Designing a minibinder against a Thermoprotei cytidylate kinase

The target is cytidylate kinase from Thermoprotei: MERGRGPVIAVSGSPGSGKTTYARYLSEKLGLRFISGGKVFRELAREKGLSLIELNKLASVDPRIDIELERKLLDEAMKGNVVIESHLAGWTLRGVADVLIYVKASLKSRLERISKRENRLIDDVLMETSWREAIEANRFLSLYAIDITDLTHFDIVLDTTYLSEEEAKELLFSLTRAILKKRLMTS

The starting binder is: SKLKKMLKKYFKQFKKFFKALKKLYSPEDVKRIMSLYIKPLKQFFDETDEDNDEDTKEFFKEVEKLLE

All structures and effects here are computed, so predictions, not assays, decide each outcome.

Design 1. Problem: Binder Q13, in helix 1, only grazes target M127, while D29, in helix 2, rests against target N138. What does Q13→L + D29→F do to the starting binder, our first incumbent (the best design so far)? Solution: The variant ranks lower. It has no reliable modelled pose, so its contacts cannot be read. Both positions may be too exposed to reward hydrophobic side chains, but neither substitution can be blamed individually.

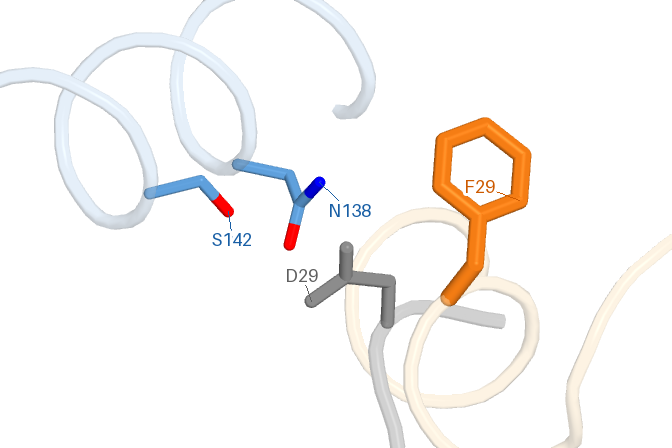
D29→F laid onto the starting pose near target N138 and S142, with the old side chain gray, the new one orange and target residues blue. The close-ups each come from a single predicted structure, whose polar contacts are dashed; the discussion ignores those that don't recur across predictions.

Design 2. Problem: K9, in binder helix 1, forms a salt bridge with target D124. How does K9→R compare? Solution: The ranking is essentially unchanged, and the incumbent stays. Arginine makes the same salt bridge, suggesting that either positive side chain suits this aspartate. Binder P40 and F44 pick up contacts with target S130 and I122, without evident benefit.

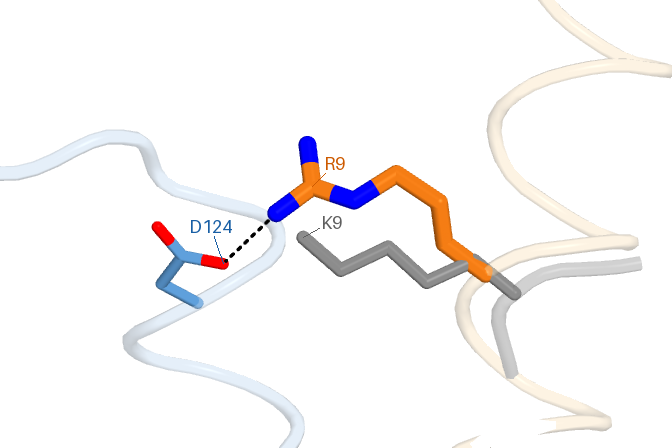
K9→R beside target D124.

Design 3. Problem: F17, in binder helix 1, lies against target W131 and I135. What follows from F17→R? Solution: This substitution is predicted to boost binding greatly, and the design becomes the incumbent. R17 gives up I135 but still leans on W131 and adds a hydrogen bond to the backbone of target M127. Elsewhere, binder R32 bonds to target S142, P40 meets S130 and L41 reaches M127. Arginine probably fits because it can lie along a tryptophan ring while offering a polar tip, which phenylalanine lacks.

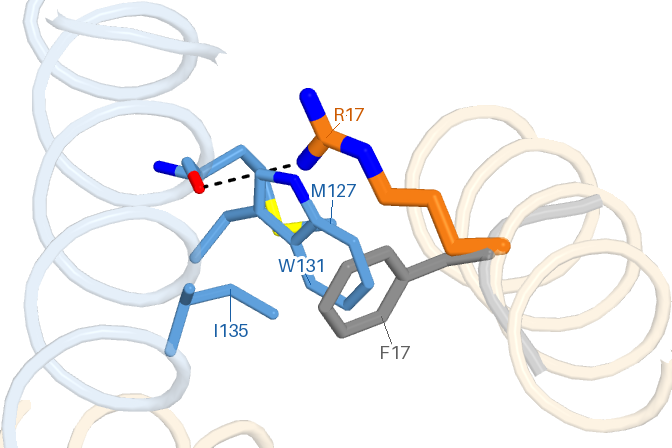
F17→R with target M127, W131 and I135.

Design 4. Problem: In binder helix 1, M6 touches target D123, and Y10 touches D123, L126 and M127. How does M6→R + Y10→M fare? Solution: The pair is superior by the score and is carried forward in the new incumbent. R6 keeps the contact with D123 and adds a salt bridge to it, while M10 holds D123 and M127 but releases L126. Giving the aspartate a positive partner is a plausible reason, though the flexible methionine may contribute too.

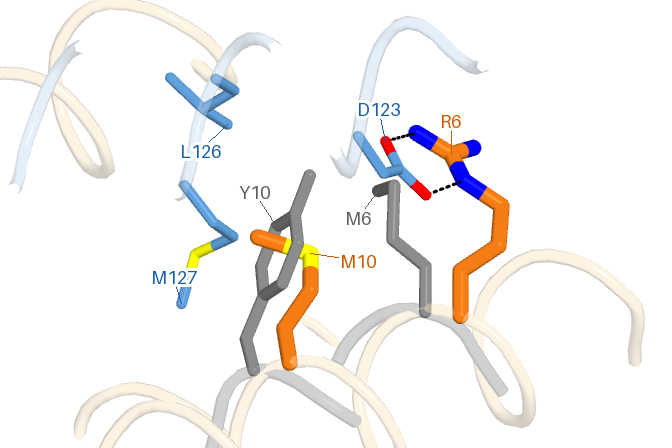
M6→R and Y10→M with target D123, L126 and M127.

Design 5. Problem: L41, in binder helix 2, sits against target L126 and M127. What is the effect of L41→N? Solution: It is predicted to diminish binding sharply, so L41 stays. Asparagine forms a hydrogen bond with target S130 but leaves both hydrophobic partners. Other contacts shift as well, including loss of the salt bridge from binder K9 to target D124. One new hydrogen bond apparently cannot replace nonpolar cover over this patch.

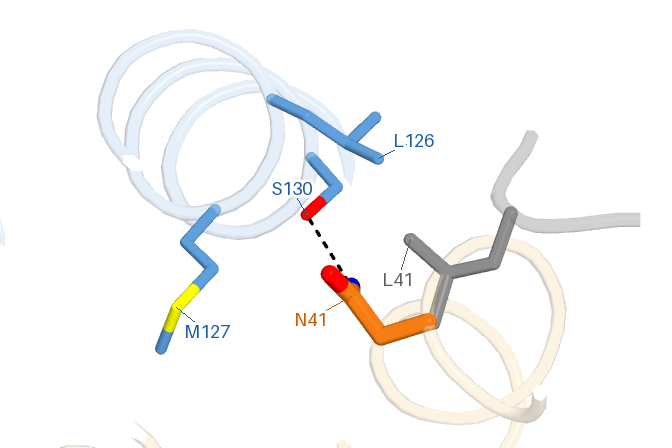
L41→N with target L126, M127 and S130.

Design 6. Problem: Binder K9 pairs with target D124. In helix 2, Y37 covers target M127, S130 and W131, and E47 lies against L107 and K108, hydrogen bonding to their backbone. Where does K9→N + Y37→M + E47→I rank? Solution: It comes out about level with the incumbent, which is retained. M37 keeps all of the tyrosine's partners, but N9 hardly reaches D124 and I47 touches only K108. New contacts, including a hydrogen bond from binder Q13 to target D124, may offset the losses.

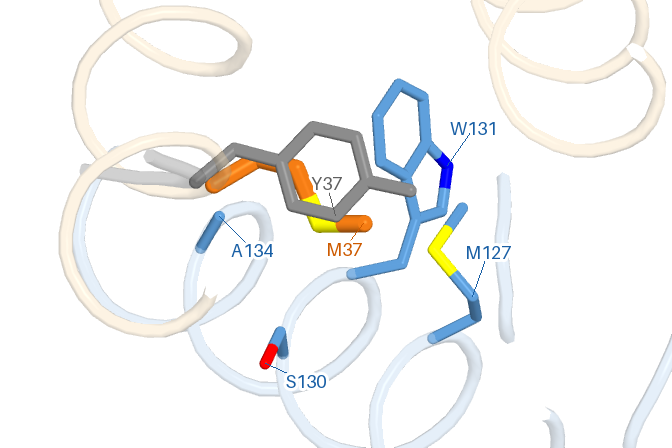
Y37→M with target M127, S130, W131 and A134.

Design 7. Problem: Binder Y37 presents a ring and a hydroxyl to the target surface formed by M127, S130 and W131. What happens with Y37→F alone? Solution: Predicted binding scarcely moves, and the incumbent stands. Phenylalanine touches the same residues, so the hydroxyl seems dispensable. The hydrogen bond from binder R17 to the target M127 backbone disappears, suggesting that it is not the whole reason for that arginine's value.

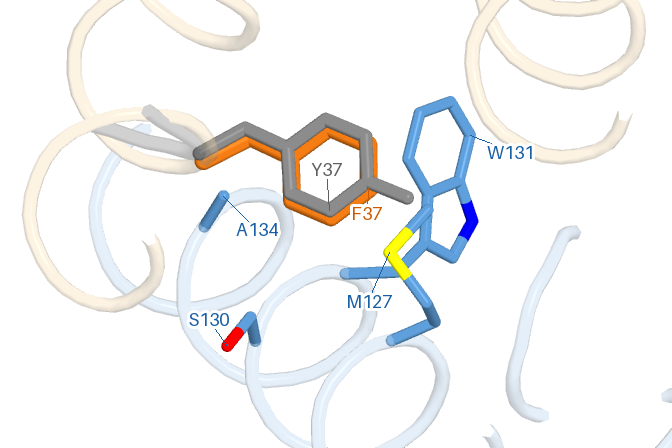
Y37→F with target M127, S130, W131 and A134.

Design 8. Problem: Binder R6 pairs with target D123, and R17 engages M127 and W131. R32, in helix 2, hydrogen bonds to target N138 and S142 and touches L141. What comes of R6→K + R17→W + R32→N? Solution: The design is far inferior by the score and is dropped. The model cannot place it with confidence. Lysine preserves the charge at position 6, so losing the long, positive side chains at 17 and 32 is the likelier cause, though the effects are not separated.

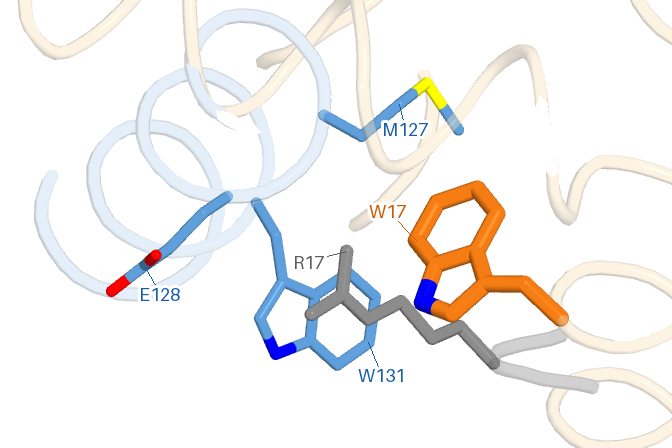
R17→W laid onto the incumbent's pose near target M127, E128 and W131.

Design 9. Problem: Binder R6 has its salt bridge to target D123, L36 in helix 2 rests on target A134 and A137, and E47 bonds to the backbone of L107 and K108. How does R6→Y + L36→E + E47→M compare? Solution: It ranks far lower, leaving the incumbent in place. No dependable pose emerges. The substitutions remove a charge partner, put a carboxylate where leucine faced alanines, and take away a hydrogen bond acceptor; any of these could contribute.

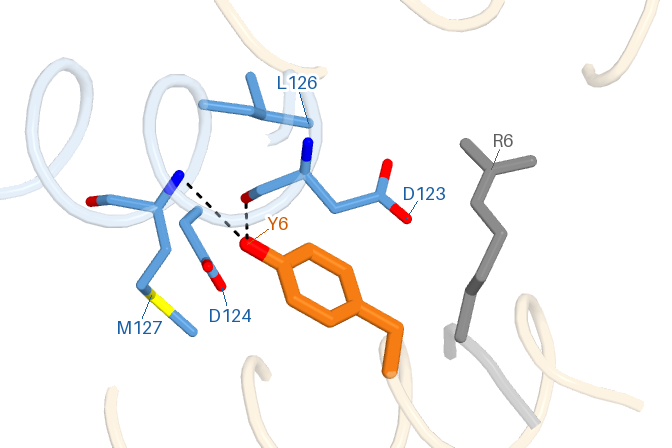
R6→Y with target D123, D124, L126 and M127.

Design 10. Problem: L21, in binder helix 1, touches target W131. In helix 2, Y37 covers target M127, S130 and W131, and P40 meets S130. What does L21→A + Y37→F + P40→H do? Solution: The combination ranks higher and becomes the incumbent. A21 and F37 keep their partners, H40 extends to target E133, and binder I33 now reaches W131, although R17 and R32 each lose a hydrogen bond. Since Y37→F alone was neutral, the gain probably involves the other substitutions. Replacing proline may steady helix 2, and alanine may leave more room around the tryptophan.

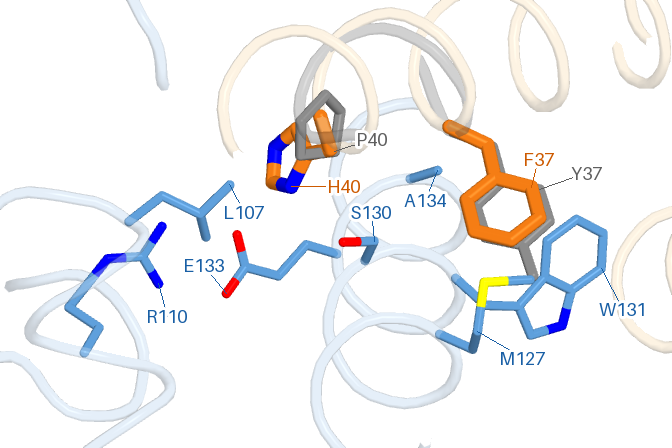
Y37→F and P40→H with target L107, R110, M127, S130, W131, E133 and A134.

Design 11. Problem: M34, in binder helix 2, is another neighbour of target W131. What is the result of M34→Y? Solution: The change is predicted to diminish binding and is not kept. Tyrosine makes no consistent contact with the target. A flexible methionine can probably bend toward the tryptophan where a bulky, rigid ring cannot.

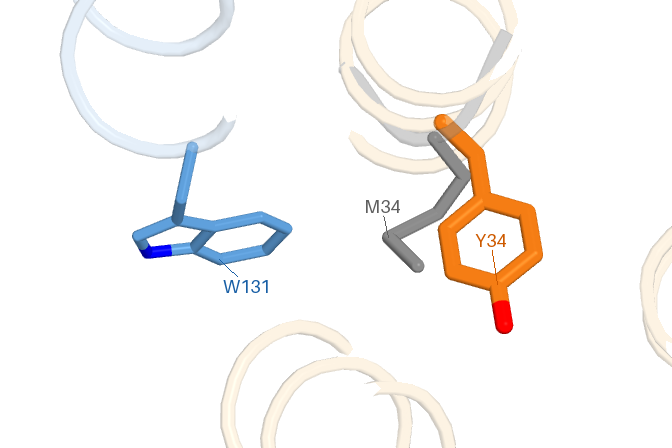
M34→Y near target W131.

Design 12. Problem: Binder R17 lies on target M127 and W131, while E47 touches S106, L107 and K108 and bonds to the backbone of the latter two. How does R17→K + E47→W fare? Solution: The incumbent holds, as this pair is inferior by the score. K17 keeps the same neighbours. W47 shifts to target K108, E112 and I122 without the backbone bonds, and binder F44 and T48 lose touch with K108. That rearrangement could explain the decline, as could lysine's lack of a flat guanidinium group to lay against W131.

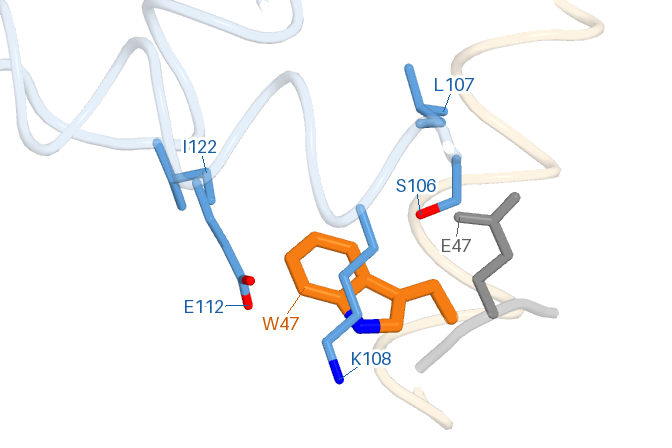
E47→W with target S106, L107, K108, E112 and I122.

Design 13. Problem: F44, in binder helix 2, nestles among target K108, L111, I122 and L126, close to where E47 holds the backbone of L107 and K108. What follows from F44→S + E47→L? Solution: This design ranks lower and is set aside. S44 touches only L126, and L47 only K108. Isoleucine at 47 was tolerated in design 6, albeit with other changes, so emptying the largely hydrophobic site around F44 seems the likelier cause.

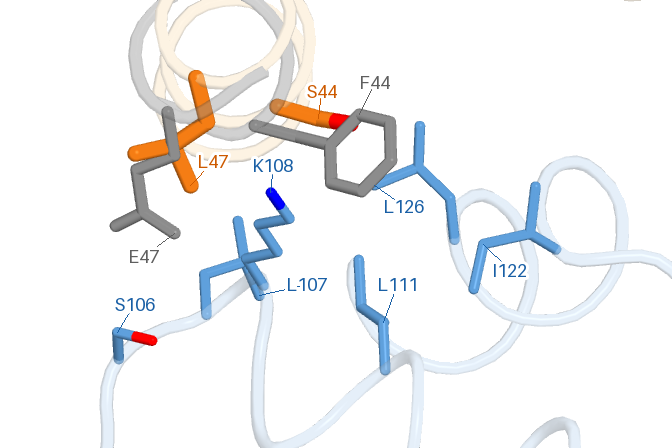
F44→S and E47→L with target S106, L107, K108, L111, I122 and L126.

Design 14. Problem: Along binder helix 2, L36 touches target A134, F37 covers M127, S130 and W131, and E47 engages S106 through K108. Where does L36→E + F37→N + E47→F rank? Solution: It falls far below the incumbent and is discarded. E36 still meets A134, but N37 retains only S130, and F47 touches L107 and K108 without hydrogen bonds. Uncovering M127 and W131 is a likely cost, since tyrosine, methionine and phenylalanine at 37 all reached them. The other substitutions may add to it.

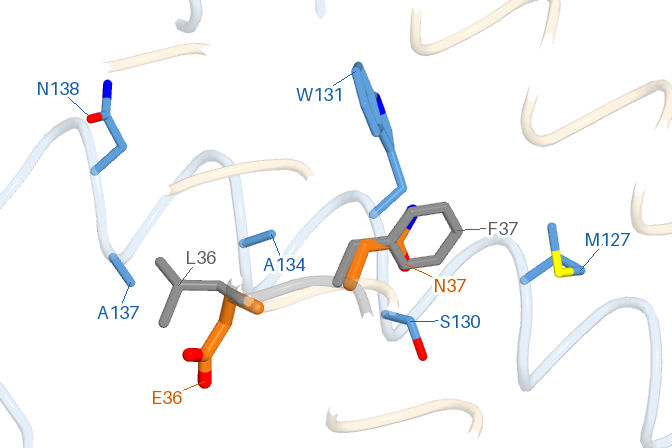
L36→E and F37→N with target M127, S130, W131, A134, A137 and N138.

Design 15. Problem: Binder L36 rests on target A134, and Q43, also in helix 2, on L107. What is the effect of L36→I + Q43→V? Solution: The score shows no real difference, so neither is adopted. Each new side chain keeps its predecessor's partner. These small nonpolar contacts appear to tolerate a change of shape.

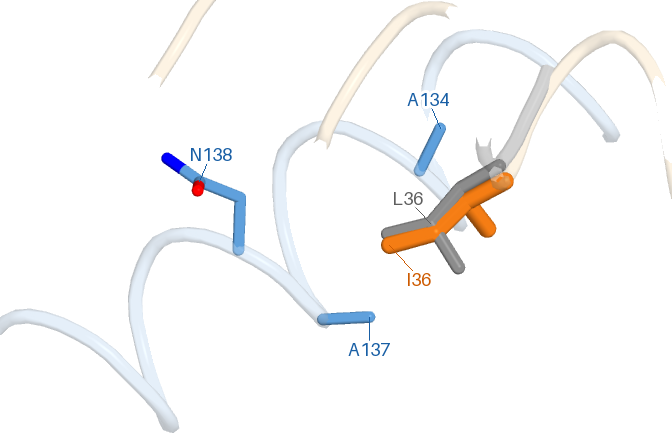
L36→I with target A134, A137 and N138.

Design 16. Problem: Binder D29 touches target N138, and H40 touches S130 and E133. How does D29→Q + H40→K compare? Solution: The two designs rank about equally, and the incumbent remains. Q29 stays on N138, and binder R32 regains its hydrogen bond to target S142. K40 forms a salt bridge with E133 but also approaches the positive target R110, so attraction and repulsion may cancel.

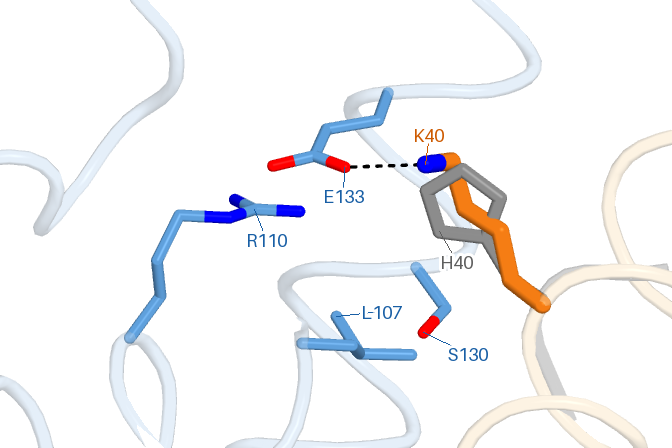
H40→K with target L107, R110, S130 and E133.

Design 17. Problem: Binder H40 meets target S130 and E133, while its neighbour L41 covers L126 and M127. What comes of H40→K + L41→F? Solution: Predicted binding is about the same, and the incumbent is kept. K40 again pairs with E133 near R110, this time also touching target L107. F41 preserves both of leucine's contacts. Set beside design 5, this suggests that position 41 depends more on hydrophobic character than on exact shape.

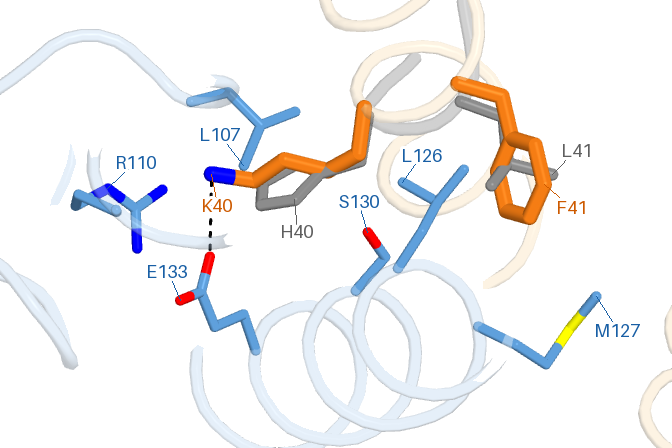
H40→K and L41→F with target L107, R110, L126, M127, S130 and E133.

The best overall is design 10, which carries M6→R + Y10→M + F17→R + L21→A + Y37→F + P40→H. It ranks far higher than the starting binder and has a confidently predicted interface. Its sequence is: SKLKKRLKKMFKQFKKRFKAAKKLYSPEDVKRIMSLFIKHLKQFFDETDEDNDEDTKEFFKEVEKLLE

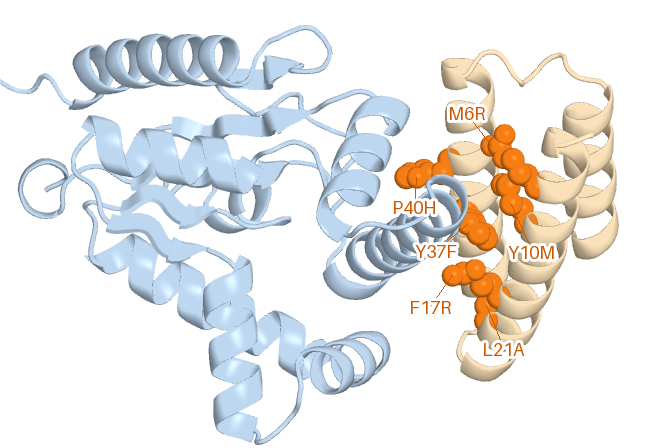
The whole final complex, with the target pale blue, the binder pale orange and the side chains that differ from the start as orange spheres.

For this target, the predictions favor two binder helices covering a hydrophobic strip, with polar partners at its edges. Helix 2 supplies most of the cover: leucine or phenylalanine at 41 over target L126 and M127, an aromatic residue or methionine at 37 over M127 and W131, and phenylalanine at 44 among L111, I122 and L126. Methionine at 34 and leucine or isoleucine at 36 suit target W131 and A134, respectively.

In helix 1, the clearest preference is arginine at 17 beside target W131. Positive residues at binder 6 and 9 complement target D123 and D124, though the evidence comes from combined substitutions and the bridge at 9 seems replaceable. At the edges of helix 2, the favored design has R32 bonding to target N138, H40 beside E133, and E47 bonding to the backbone of L107 and K108.

The predictions argue against asparagine at binder 41 and tyrosine at 34. Less certainly, since they came in combinations, they also disfavor small polar residues at 37 and 44, glutamate at 36, aromatics at 47 and replacing R17. Lysine at 40 offers no evident gain, perhaps because target R110 sits so near its partner E133.